# Design review: a nanobody against bacterial glutaredoxin

This site on a bacterial glutaredoxin posed a mixed chemical problem. Aliphatic side chains and a tryptophan formed a greasy patch, bordered by helical aspartates and an asparagine-bearing loop. A binder had to cover the nonpolar surface without stranding those polar groups away from water.

Target sequence: MELQDKIKKEISDNSVMLYMKGTKEMPMCGFSATVVKILNNHNISYKAVNVLEDPNIRVELSNLSNWPTIPQLFVNGELVGGCDIALDLHNSGQLKNILDKAI

Starting nanobody: QVQLVESGGGLVQAGGSLRLSCAASGFTSRIFFMAWFRRAPGKEREFVAAIMLRVDLTYYADSVKGRFTISRDHAKNTVSLQMNSLRPEDTAVYYCAALEGGSSRGISPEQYNYWGQGTRVTVSA

Predicted structure:
């Protein structure tokens, strides 16, 4: 399975999917850590992939999503955005509504 | 190719209201933001308001917050700017812009790929 197809499958198979630097337990940049903290506050299950494990992941992901930076948060197969967007949605209360649609 | 056409500009007295519209054609799912910028005579373009199309998240310049409202009509691919309590310093050419892709909040003119020709707003004292 080609890497792009694997990434598409991950995004479709997981209602909430996060591509990040580091792991949920040990984020390796402040932007990724911020999104992890936001998601933890919402008490939802999500899958995370550490893009540092394979540099081709970031390249293929960004080509698919048309978003050039990490982290990237997907809900119900659609890109929500990166750290700044997730934070702004969280602070406005809109992120809860988006996550509730994901179950 | 995304094309943007502004309308609704005009002359209005201070304290009045105007509604600007931006009709988009050639619109794709790759457009993440639409925004309004303005340029007063002899000044640089400045940010007015933006909306992230996927989630309707909005941003406003401090100078217009509480007076201006950006909104979109999903069915017609239009974005509007309702301008209330207008002041003479709001006098400018107002530009609609669209951003393909993104990496931040979409509040900087350098981020934007597509621009309309502008519509003039004049607010008399």
């Amino acid at each position: 399975m080609e890497l792009q197809d694997k990434i598409k499958k991950e995004i479709s198979d997981n209602s909430v999917m996060l591509y990040m630097k580091g792991t949920k337990e040990m984020p390796m940049c402040g932007f990724s850590a911020t999104v992890v903290k936001i998601l933890n506050n919402h008490n939802i299950s999500y899958k995370a992939v550490n893009v540092l494990e394979d540099p081709n992941i970031r390249v293929e992901l960004s080509n698919l999503s048309n978003w050039p930076t990490i982290p990237q948060l997907f809900v119900n197969g659609e890109l929500v955005g990166g750290c700044d967007i997730a934070l702004d949605l969280h602070n406005s209360g809109q992120l809860k509504n988006i996550l509730d649609k994901a179950i | 190719q995304v094309q943007l056409v502004e309308s609704g500009g005009g002359l209005v007295q201070a304290g009045g209201s105007l509604r600007l519209s931006c009709a988009a054609s050639g619109f794709t799912s790759r457009i993440f933001f639409m925004a309004w910028f303005r340029r007063a005579p002899g000044k640089e373009r400045e940010f007015v308001a933006a909306i992230m199309l996927r989630v309707d998240l909005t941003y406003y310049a401090d100078s217009v917050k509480g007076r201006f409202t950006i909104s979109r009509d999903h069915a017609k691919n239009t974005v509007s700017l309702q301008m209330n309590s207008l002041r003479p310093e709001d006098t400018a050419v107002y530009y609609c812009a669209a951003l393909e892709g993104g990496s931040s909040r979409g509040i900087s003119p350098e981020q934007y790929n597509y621009w309309g020709q502008g519509t003039r707003v004049t607010v008399s004292a």

All structures and binding changes were predictions, not measurements. Residues are numbered sequentially along each chain, without an antibody scheme.

In the starting model, Arg30 of the binder's CDR1 hydrogen-bonded to target Asn66, and Phe32 rested against target Trp67 and Leu79. From CDR2, Met52, Val55 and Leu57 covered target Ile85, Leu89 and Ile98 between them, while Tyr59 hydrogen-bonded to target Asp88. Arg105 of CDR3 formed salt bridges with target Asp84 and Asp88. Each round made replacements in the current lead, the best binder up to that point.

## CDR3 and CDR2 along the edges of the patch

Round 1 tried Gly102Phe/Ser104Ile, and the model indicated severely impaired binding. Binder Gly102 had only grazed target Asn66, Trp67 and Pro68, while Ser104 had brushed target Trp67, Asp84 and Ile85. The variant could not be placed reliably, so crowding by the larger side chains was only a possible explanation.

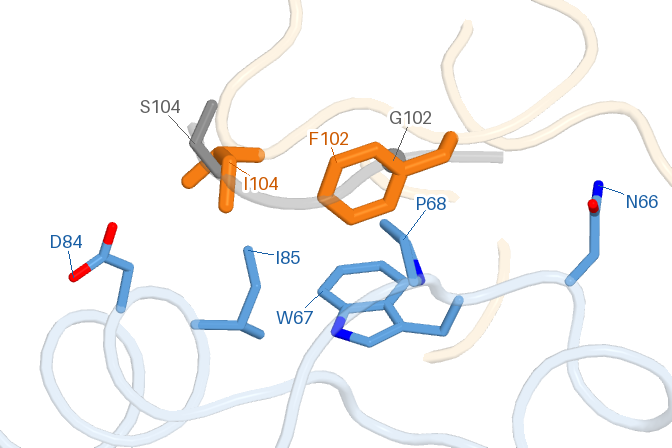
Gly102Phe/Ser104Ile near target Asn66, Trp67, Pro68, Asp84 and Ile85, with old side chains gray, new ones orange and target residues blue. Throughout, dashed lines are the polar contacts of just the one model drawn; the text follows the consensus of the predictions, so the two can differ.

For Asp56Gly/Gly102Gln in round 2, the predicted outcome was a large loss of affinity. Binder Asp56 had made only glancing contact with target Gln94, and no dependable complex emerged. Since neither replaced residue had much contact to lose, adding one glycine and removing another may have changed the shapes the loops preferred.

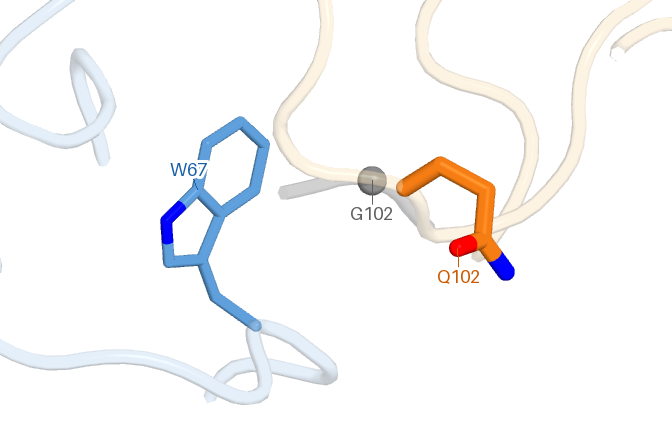
Gly102Gln beside target Trp67.

In round 3, the Ile31Val/Arg54Ser variant was computed to bind less favorably than the current lead. Binder Ile31 had lacked a persistent contact, whereas Arg54 had hydrogen-bonded to the backbone of target Leu79. Serine was probably too short to do the same, but the variant's placement was uncertain and either replacement could have mattered.

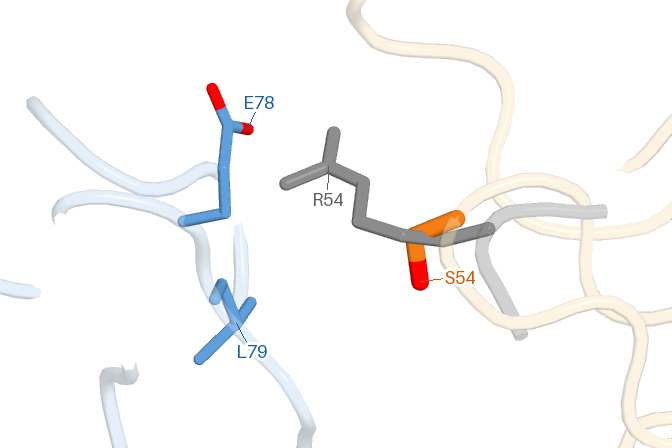
Arg54Ser beside target Glu78 and Leu79.

Round 4 brought Gly102Arg/Ser104Trp, and the prediction was much worse. Two small binder residues that had lightly touched target Trp67 again became bulky, and again there was no credible binding geometry. Different chemistry had given the same result as round 1, suggesting a problem of size or loop shape.

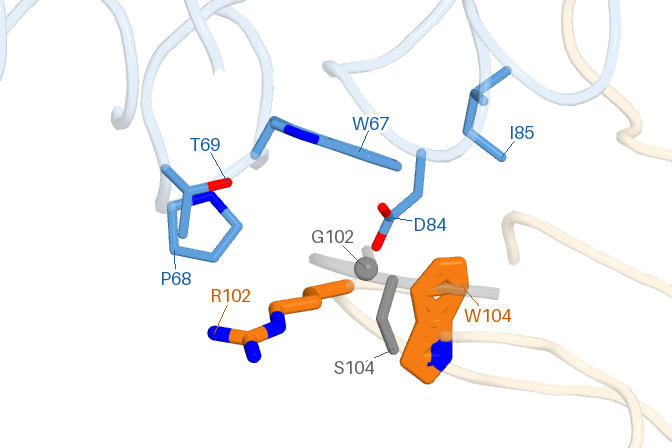
Gly102Arg/Ser104Trp with target Trp67, Pro68, Thr69, Asp84 and Ile85.

## The nonpolar center

Modeling suggested that with Phe32Ser/Ser104Gly, in round 5, the binder lost affinity. Serine could hardly have covered target Trp67 and Leu79 as the Phe32 ring had, and glycine may have loosened CDR3. Both remained inferences, because the new contacts could not be established.

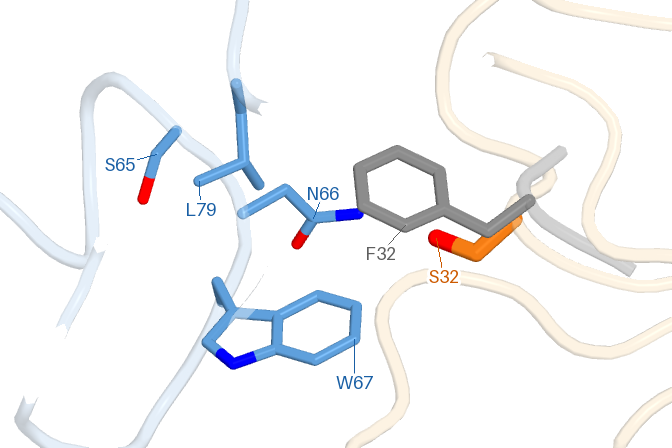
Phe32Ser with target Ser65, Asn66, Trp67 and Leu79.

For Met52Trp/Ser103Asp in round 6, the model returned impaired binding. Binder Met52 had lain against target Ile85, and Ser103 against target Pro68. The variant had no well-defined fit. The rigid indole may have been too large, or a carboxylate unwelcome beside the nonpolar proline.

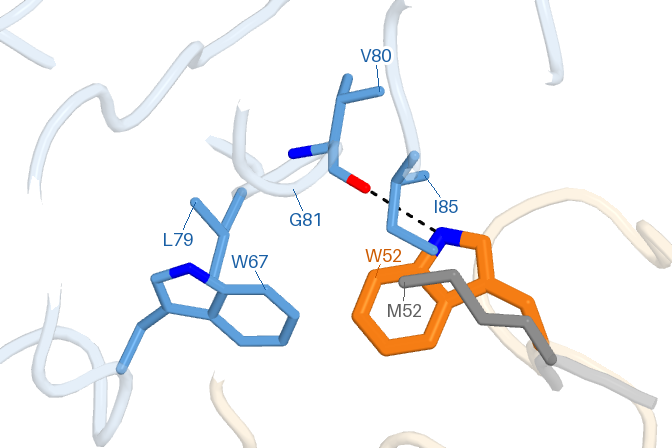
Met52Trp with target Trp67, Leu79, Val80, Gly81 and Ile85.

## The acidic helix

Round 7 tested Tyr59Asn/Gly101Asp, with a steep loss of affinity predicted. Binder Tyr59 had both leaned on target Asp88 and hydrogen-bonded to it, while Gly101 had skimmed target Asn66. Asparagine can also form hydrogen bonds but lacks the ring's reach and surface. That was a plausible cost, though no trustworthy structure confirmed it.

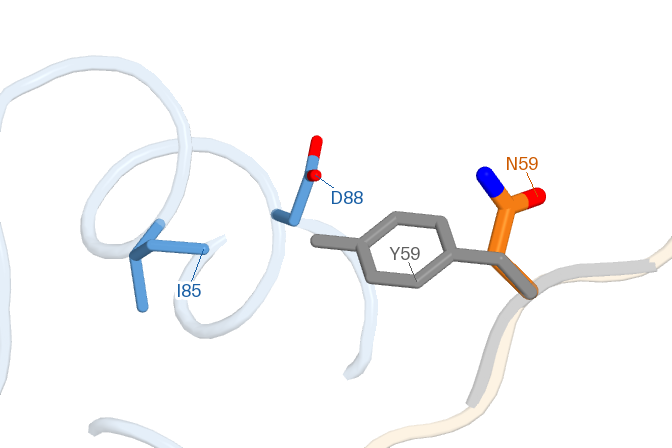
Tyr59Asn, overlaid on the earlier design's pose, with target Ile85 and Asp88.

In round 8, the Gly101Asn/Arg105Lys variant was expected to bind less well than the current lead. Its position on the target was unresolved. Lysine kept the charge of binder Arg105 but lacked the broad guanidinium group that had bridged target Asp84 and Asp88. Charge alone may have been insufficient, although the glycine replacement near target Asn66 could also have contributed.

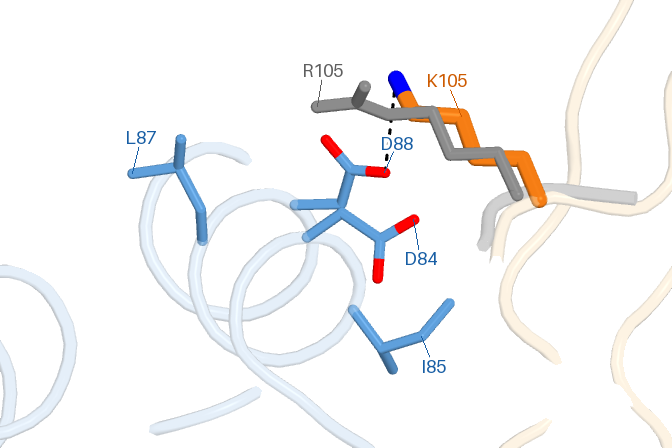
Arg105Lys with target Asp84, Ile85, Leu87 and Asp88.

Phe33Leu/Arg105Tyr, in round 9, was predicted to be far worse. Binder Phe33 had only just reached target Ile85, so the more evident cost was the charge at 105, as neutral tyrosine cannot form salt bridges. The variant's contacts were again indeterminate, and the starting design remained the current lead.

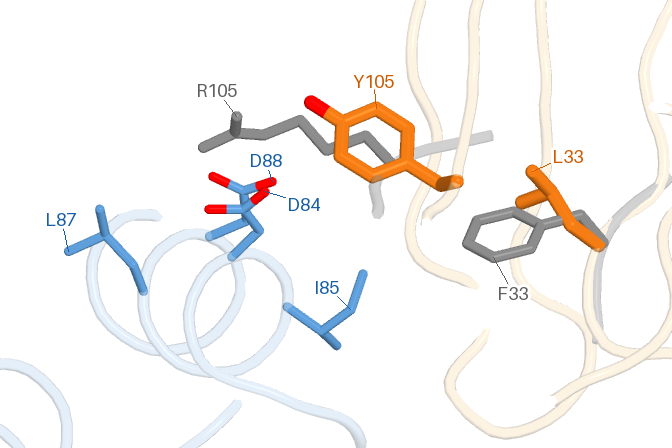
Phe33Leu/Arg105Tyr, overlaid on the earlier design's pose, with target Asp84, Ile85, Leu87 and Asp88.

## The target's Val80 strand and Pro68 loop

In round 10, modeling suggested that with Met52Tyr/Gly101Arg the binder gained a great deal of affinity. Where methionine had engaged only target Ile85, Tyr52 nestled against target Trp67, Val80 and Ile85 and hydrogen-bonded to the Val80 backbone. A ring with a polar tip appeared to suit a greasy patch with an accessible backbone group. Binder residue 101, formerly grazing target Asn66, now pressed on target Pro68.

Elsewhere, binder Phe32 gained packing against target Asn66, and Ser104 against target Asp84. Binder Arg54 lost its hydrogen bond to target Leu79, and Leu57 its packing against target Asp88. Neither replacement could be credited alone, and both were carried forward in the new lead.

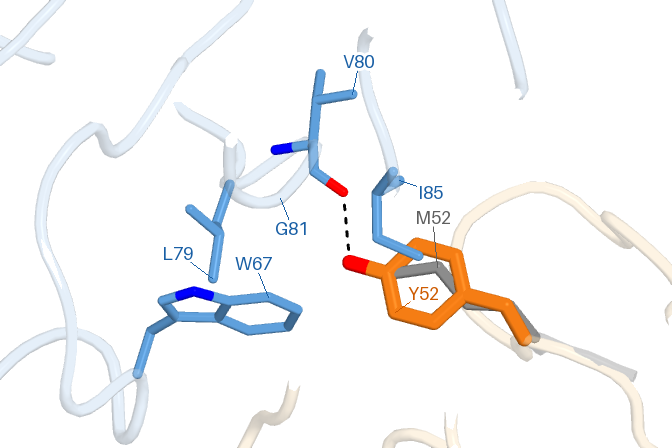
Met52Tyr with target Trp67, Leu79, Val80, Gly81 and Ile85.

For Arg101Lys/Ser104Arg in round 11, the model showed greatly impaired binding. Binder Arg101 had sat against target Pro68, and Ser104 against target Asp84, but neither successor held a lasting contact. A backbone-to-backbone hydrogen bond between binder Gly102 and target Asn66 also disappeared. Adding a positive charge near an aspartate thus produced no salt bridge, perhaps because CDR3 had shifted.

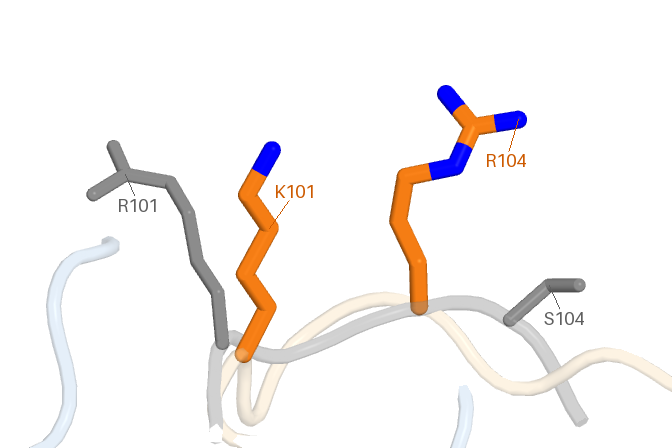
Arg101Lys/Ser104Arg, with the old binder overlaid on the new pose and no target residue near enough to draw.

Round 12 tried Arg54Lys/Arg101Lys, and the predicted outcome was a major drop in affinity. Binder Arg54 had by then only brushed target Glu78 and Leu79, while Arg101 had met target Pro68. The variant yielded no reliable complex, and the contacts did not explain so large a penalty for charge-preserving replacements.

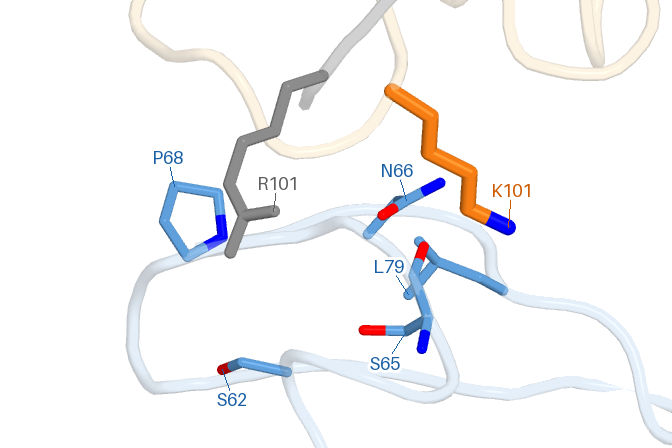
Arg101Lys, overlaid on the earlier design's pose, with target Ser62, Ser65, Asn66, Pro68 and Leu79.

## The helix face and the rim

In round 13, the modeled Leu57Val/Arg105Ser variant bound far less favorably than the current lead. The shorter valine kept leucine's contact with target Leu89 but lost target Ile85. Serine retained none of arginine's packing or salt bridges with target Asp84 and Asp88. The penalty probably reflected this thinner coverage of the helix, though the two effects could not be separated.

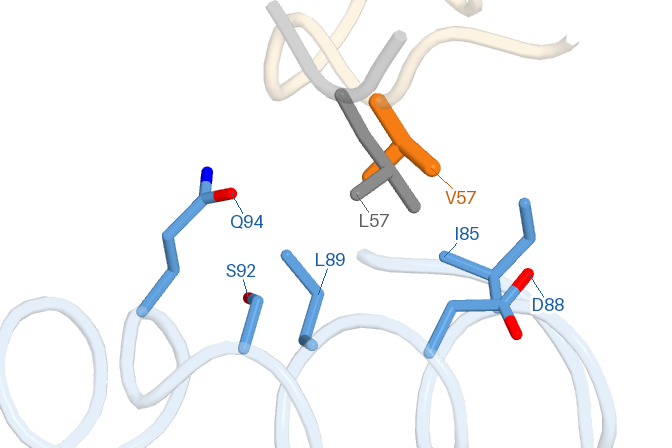
Leu57Val with target Ile85, Asp88, Leu89, Ser92 and Gln94.

Round 14 brought Arg54Pro/Arg101Thr, and the prediction was better. Binder Pro54 grazed only target Leu79, where arginine had also brushed target Glu78, and Thr101 kept the packing against target Pro68. These similar contacts did not account for the gain. Proline may have stiffened CDR2, or threonine may have made the contact with less flexibility to surrender. Both replacements entered the current lead.

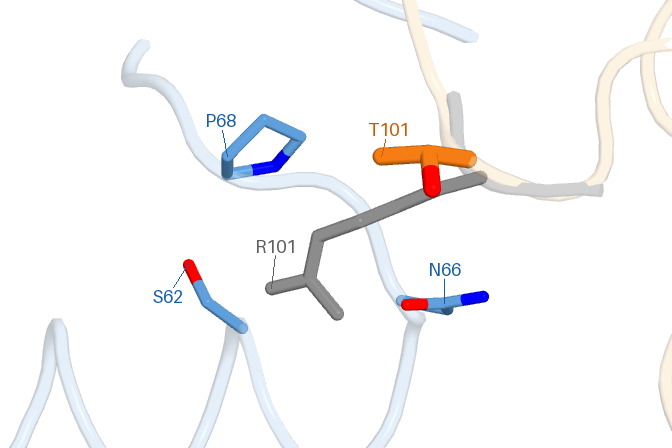
Arg101Thr with target Ser62, Asn66 and Pro68.

## The aromatic contacts around target Trp67

Modeling of Tyr52Val/Leu57Asp in round 15 suggested that the binder lost much of its affinity. No convincing bound arrangement was found. Valine lacked the ring and hydroxyl that binder Tyr52 had presented to target Trp67, Val80 and Ile85. Aspartate put a charge where leucine had covered target Ile85 and Leu89, and might also have been repelled by target Asp88.

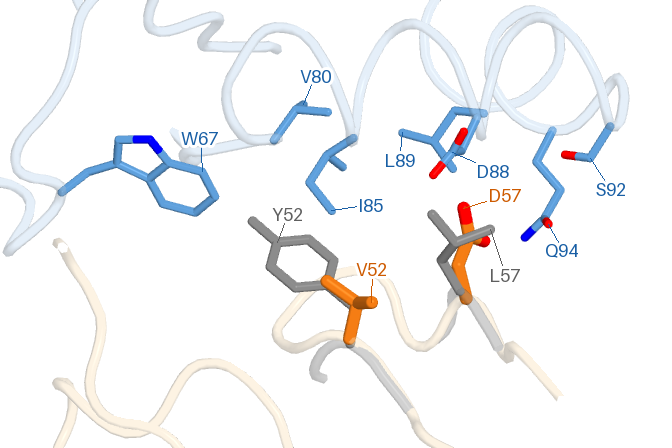
Tyr52Val/Leu57Asp, overlaid on the earlier design's pose, with target residues including Trp67, Val80, Ile85, Asp88 and Leu89.

For Phe32Ser/Gly102Ile in round 16, the model indicated sharply impaired binding. Serine gave up the ring's contacts with target Asn66, Trp67 and Leu79. Isoleucine lost glycine's backbone hydrogen bond to target Asn66 and merely skimmed target Trp67 and Pro68. The backbone of binder Glu100 also lost its bond to target Asn66, and new packing between binder Ser103 and target Thr69 evidently did not compensate.

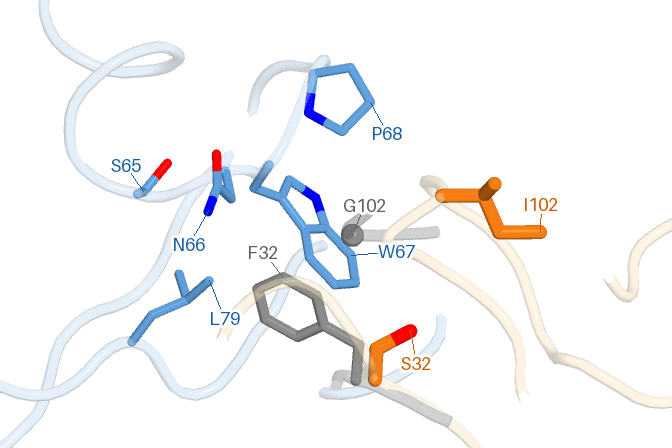
Phe32Ser/Gly102Ile with target Ser65, Asn66, Trp67, Pro68 and Leu79.

## The whole interface

The best design came from round 14 and carried Met52Tyr/Arg54Pro/Gly101Thr relative to the start. It was predicted to bind far better than the starting nanobody, with a confidently modeled interface.

Final sequence: QVQLVESGGGLVQAGGSLRLSCAASGFTSRIFFMAWFRRAPGKEREFVAAIYLPVDLTYYADSVKGRFTISRDHAKNTVSLQMNSLRPEDTAVYYCAALETGSSRGISPEQYNYWGQGTRVTVSA

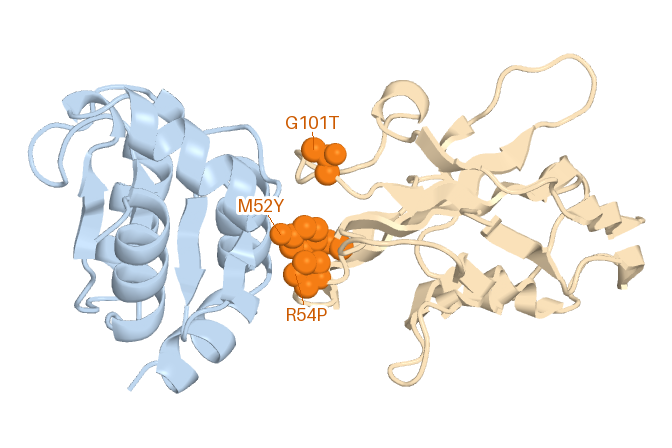
The final complex, with the target pale blue, the binder pale orange and side chains that differ from the start as orange spheres.

On the nonpolar patch, the predictions favored an aromatic ring at binder position 32 against target Trp67 and Leu79, and tyrosine at 52, which combined packing with a hydrogen bond to the target's Val80 backbone. The binder's aliphatic Val55 and Leu57 extended that cover over target Ile85, Leu89 and Ile98. At the acidic helix, the favored design kept Tyr59 on target Asp88 and Arg105 across target Asp84 and Asp88.

In CDR3, the favored arrangement was compact: Thr101 against target Pro68, Ser104 against target Asp84, and the backbones of Glu100 and Gly102 bonded to target Asn66. Because replacements came in pairs, preferences at single positions remained inferences. With that limit, the predictions favored avoiding bulk at binder positions 102 and 104, small residues at 32, 52 and 59, a shorter or acidic residue at 57, lysine at 101, and any loss of the arginine at 105.